A phenylalanine in a loop of the target offers a binder two kinds of contact: an aromatic ring to lean against and a backbone to hydrogen-bond with. The target is a ribosomal protein eL8/eL30/eS12/Gadd45 domain-containing protein from Lactobacillales, and the binder is a nanobody.

Target sequence: MEQSKKQLNLLGIATRARKLISGEELTIKAIQRHEAKLVIVATDCSDNTKEKLLNKCTYYKVPFDSSFTSDEISIAIGKSRSICAFTEKGFADSYLKLKGTNNMR

Starting nanobody: EVQLVESGGGVVQPGGSLRLSCAASKFSFSNYYMSWVRQAPGKGPEWVSRIGLSEGNTYYADSVKGRFTISRDNSKNTLYLQMNSLRPEDTALYYCARWDPILLEYDSSSQGTLVTVSS

All structures, and all verdicts on whether binding rises, falls or holds, are computed rather than measured. Numbering runs sequentially along each chain, without an antibody scheme.

At the start, binder P101 pairs backbones with that phenylalanine, target F64, flanked by binder I102 and L104. Binder Y33, L53, S54, N57 and W99 meet a target helix carrying E51, L54, N55 and T58. Each step modifies the running best, initially this design, and only improvements are carried forward.

We begin with N57V, which seemingly lowers predicted affinity. Binder N57 lies against target E51 and hydrogen-bonds to it, whereas the variant cannot be placed reliably on the target. Valine's side chain cannot form that bond, a plausible reason for the loss.

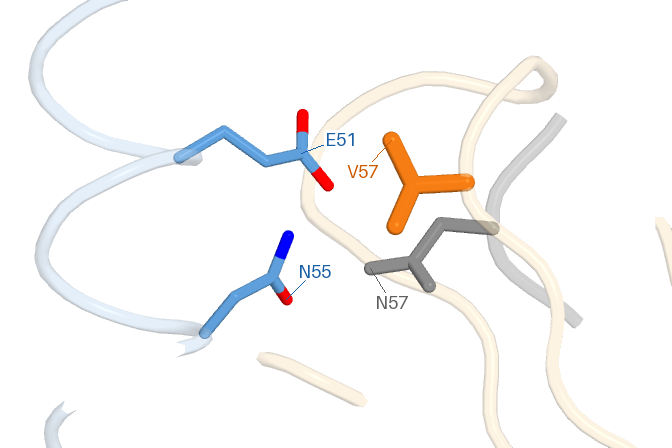
N57V beside target E51 and N55, with the old side chain gray, the new one orange and target residues blue. Throughout, dashed lines are the polar contacts of just the one model drawn; the text counts only contacts that most of the models share.

Relative to the running best, L104W is predicted to disfavor complex formation. Binder L104 rests on target K61, V62 and P63, but with tryptophan no trustworthy complex emerges. The double ring may be too bulky for this patch.

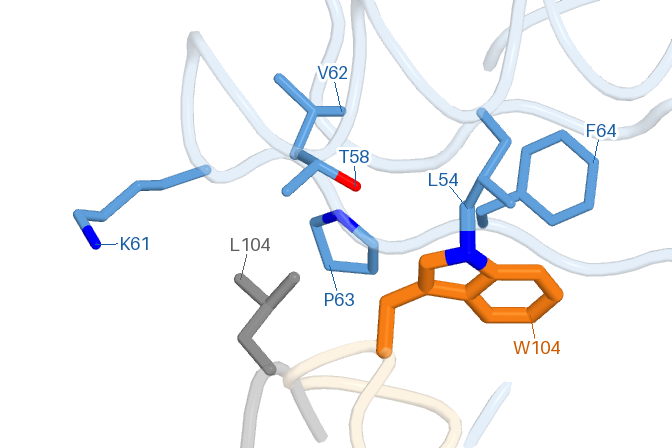
L104W with target K61, V62, P63 and their neighbors.

The binder bearing N57H is expected to stick less well than the running best. Its placement is uncertain, so the contact with target E51 cannot be followed. Histidine can hydrogen-bond, which suggests that asparagine's size and geometry matter as well as its polarity.

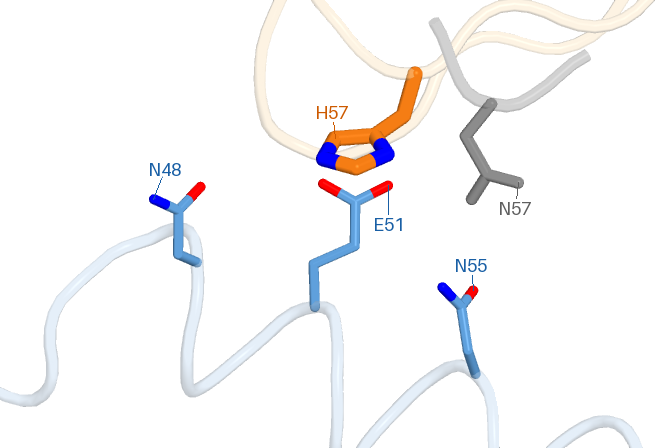
N57H with target N48, E51 and N55.

With W99I in place, the modelled binder underperforms the running best. Binder W99 covers target T58, while the variant finds no convincing binding arrangement. Isoleucine probably cannot replace the ring's broad surface.

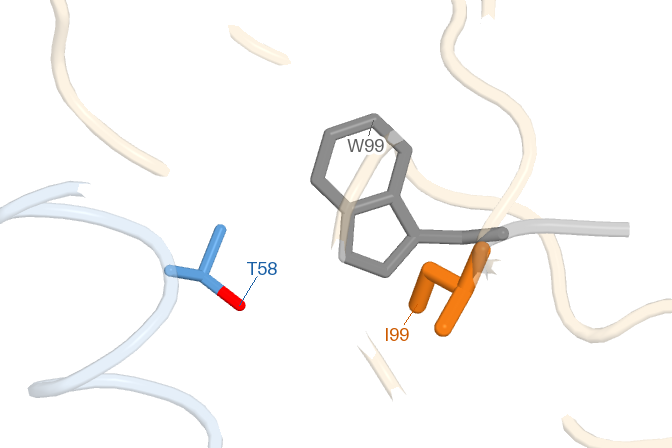
W99I beside target T58.

The D100N variant has higher predicted affinity and becomes the running best. Neither residue touches the target consistently, so the contacts do not explain why removing this negative charge helps.

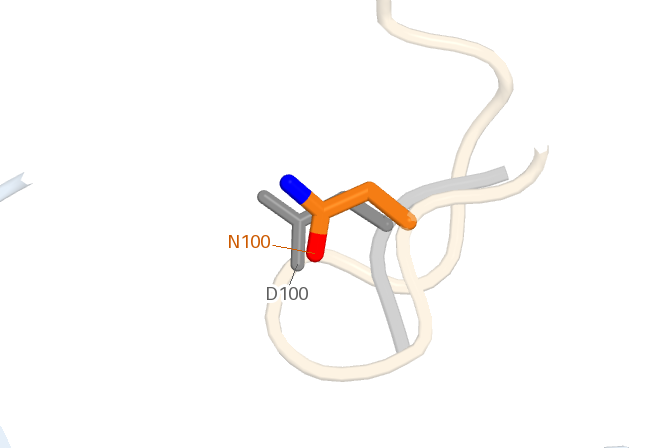
D100N, with no target residue close enough to draw.

S28K/L104I seems to leave modelled complex formation about the same, and neither replacement is kept. Binder position 28 makes no lasting contact either way. Leucine at 104 now touches target K61 and V62, and isoleucine touches both plus P63, so a similarly sized aliphatic side chain appears acceptable.

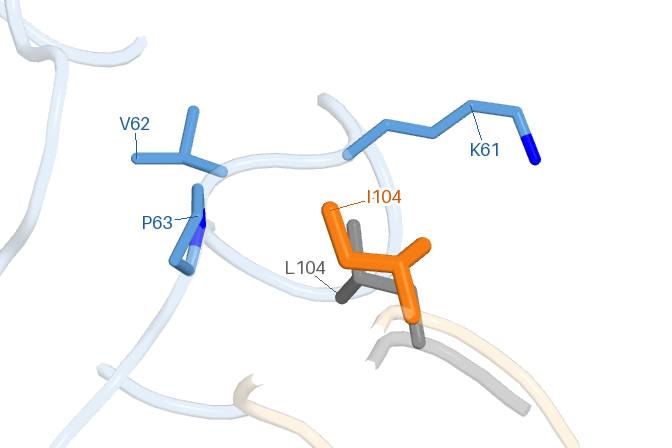
L104I with target K61, V62 and P63.

The binder bearing S28T is predicted to stick about as well as the running best, which stands. Neither small hydroxyl side chain engages the target steadily.

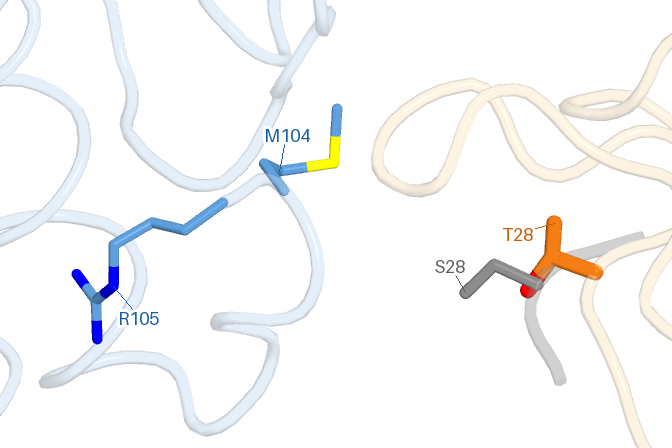
S28T near target M104 and R105.

With I102N in place, the binder is predicted to outperform the running best by a wide margin, and succeeds it. Isoleucine at this stage touches only target K99. Asparagine lies against target L96 and K99, pairs backbones with F64, and hydrogen-bonds through its side chain to D65 and the F64 backbone. Binder R98 also gains a hydrogen bond to target N103. An amide both donates and accepts, so it likely satisfies polar groups that a hydrocarbon cannot.

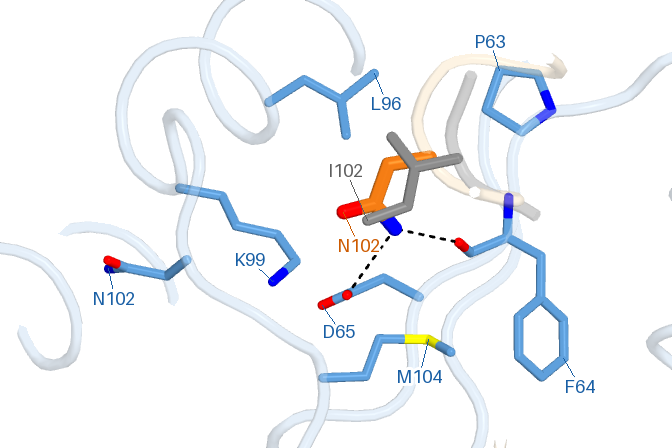
I102N among target residues including F64, D65, L96 and K99.

For Y33W/S54K, computed affinity is higher, and both replacements are carried forward. Binder Y33 touches target L54 and hydrogen-bonds to N55; tryptophan spreads over L54, N55 and T58 and bonds to E51. Binder position 54 trades its bond to target E51 for one to N48 and lies against D47, whose charge should suit lysine. Elsewhere, binder S28 and N100 gain bonds to the backbones of target R105 and N102, respectively, while binder N57 loses one to target N55. This step alone cannot divide the credit.

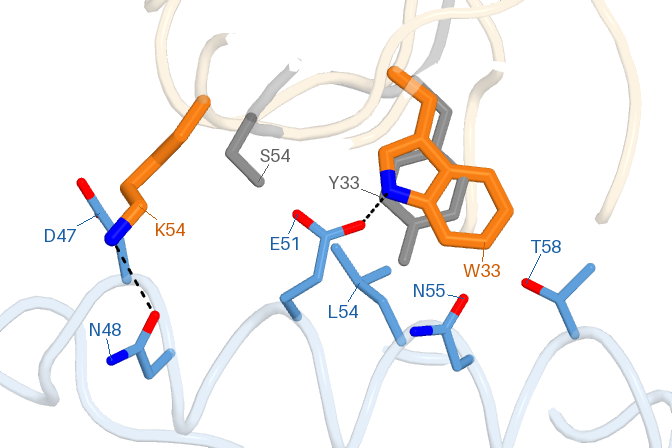
Y33W/S54K with target D47, N48, E51, L54, N55 and T58.

Relative to the running best, L53F/N102I is predicted to disfavor complex formation. Phenylalanine keeps leucine's contacts with target K50, E51 and L54. Isoleucine touches target D65, L96 and K99 but forfeits the hydrogen bonds to F64 and D65. Binder S28 and Y32 also release the target's tail, M104 and R105. The earlier result at binder position 102 makes N102I the likelier cause, although L53F is not tested alone.

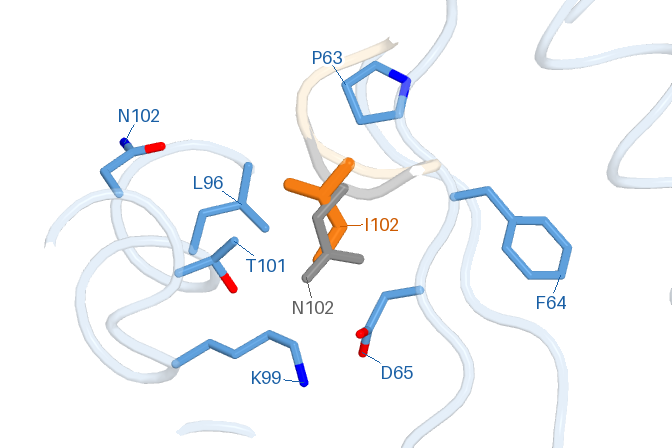
Binder replacement N102I near target F64, D65, L96 and K99.

The binder bearing W33Y is expected to stick less well than the running best. Tyrosine recovers its bonds to target N55 but lacks tryptophan's contacts with E51 and T58. Although hydrogen bonds appear elsewhere, binder W99 leaves target T58 and binder N100 loses its bond to target N102. Since binder K54 stays, this step isolates a benefit of tryptophan, probably its wider coverage of the helix.

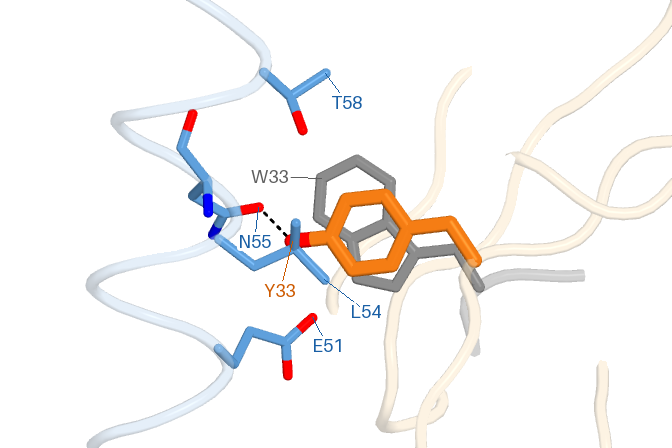
W33Y with target E51, L54, N55 and T58.

With P101Q in place, the modelled binder falls far below the running best. Glutamine preserves the contacts with target L54 and F64, backbone bond included, but loses M104. The binder shifts, and its S28 and Y32 let go of the tail. Proline's rigid ring may shape the binder loop so that these contacts can coexist.

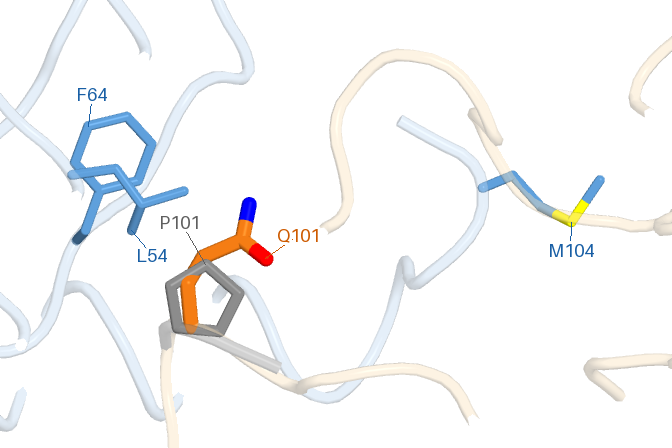
P101Q with target L54, F64 and M104.

The K26Q/N102K variant's predicted affinity is far lower, and it has no dependable placement. In the running best, binder K26 only grazes target N103, whereas binder N102 bonds to target F64 and D65. A long, charged lysine plausibly disrupts that network, but the two replacements are not separated here.

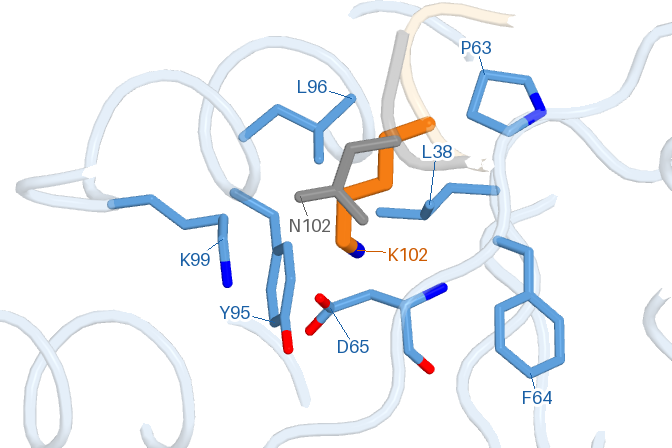
Binder replacement N102K, overlaid on the earlier design's pose, near target F64, D65, L96 and K99.

K26L seems to leave computed complex formation essentially unaffected and is not kept. Leucine, like lysine, merely brushes target N103, so the charge here appears to matter little.

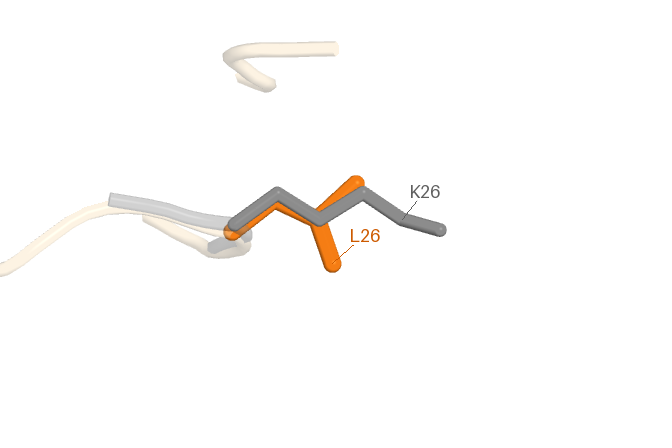
K26L, with no target residue near enough to show.

The binder bearing P101T is predicted to stick far less well than the running best. Threonine retains the contacts with target L54 and F64 and even adds a hydrogen bond to the F64 backbone. Yet, like glutamine, it loses target M104, and binder S28 and Y32 detach from the tail. The extra bond apparently cannot make up for proline's shape and packing.

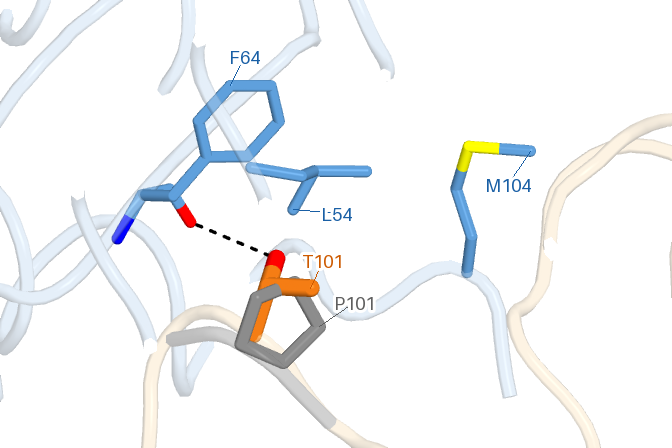
P101T with target L54, F64 and M104.

With K26T/Y32N in place, the modelled binder greatly underperforms the running best. Binder Y32 rests on target M104 and bonds to its backbone, while neither new residue holds a contact. Binder S28, L53 and R98 also lose contacts with target R105, L54 and N103, respectively. Because binder position 26 tolerates leucine, losing the tyrosine is the likelier explanation, though it is not isolated.

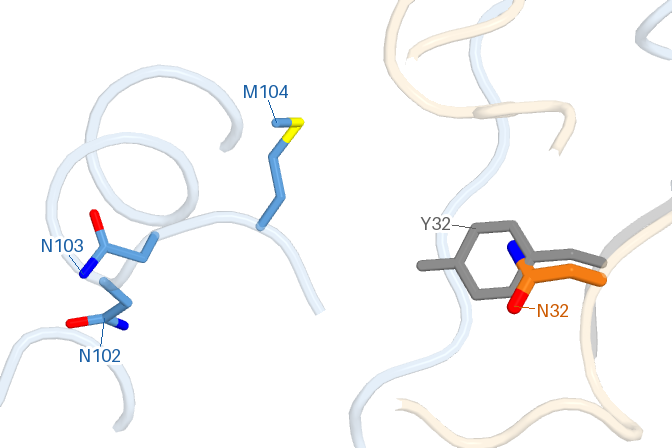
Y32N near target N102, N103 and M104.

The S28L variant's predicted affinity is about the same as that of the running best, which stands. Serine's hydrogen bond to the backbone of target R105 gives way to leucine lying against that residue, perhaps an even trade.

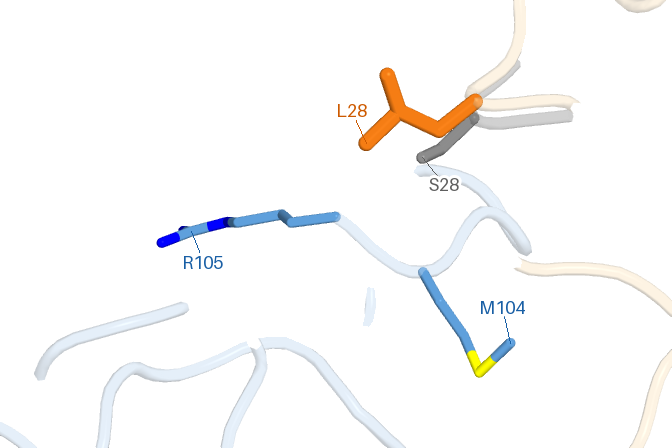
S28L beside target M104 and R105.

The best design overall carries Y33W/S54K/D100N/I102N and is predicted to bind far better than the start.

Its sequence: EVQLVESGGGVVQPGGSLRLSCAASKFSFSNYWMSWVRQAPGKGPEWVSRIGLKEGNTYYADSVKGRFTISRDNSKNTLYLQMNSLRPEDTALYYCARWNPNLLEYDSSSQGTLVTVSS

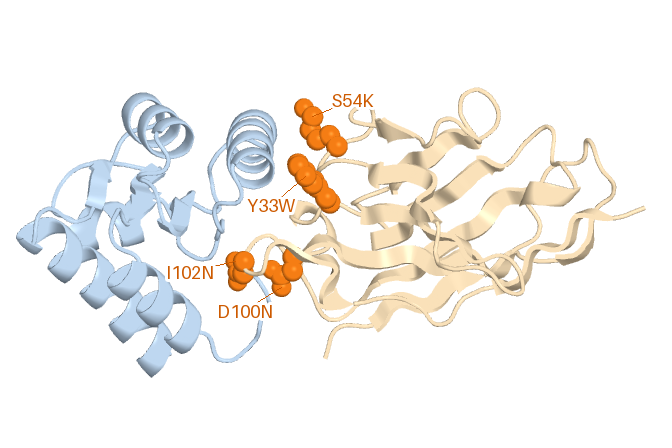
The final complex, with the target pale blue, the binder pale orange and side chains that differ from the start as orange spheres.

What, then, does this target want? Around target F64, the predictions favor proline at binder position 101 and asparagine at 102, which together pair with the target backbone while the amide reaches D65. Along the helix, they favor broad tryptophan rings at binder positions 33 and 99, accompanied in the best design by L53 and K54, whose separate contributions are unresolved. Asparagine is preferred at binder position 57, at least in the starting design, and over aspartate at 100.

The target's tail appears best held with binder Y32 and P101 against M104, while the target loop from K61 to P63 suits leucine or isoleucine at binder position 104. Binder positions 26 and 28 tolerate the single replacements tried. The predictions argue against giving up the binder's proline, shrinking its aromatics at 32, 33 or 99, placing isoleucine or lysine at 102, or putting tryptophan at 104.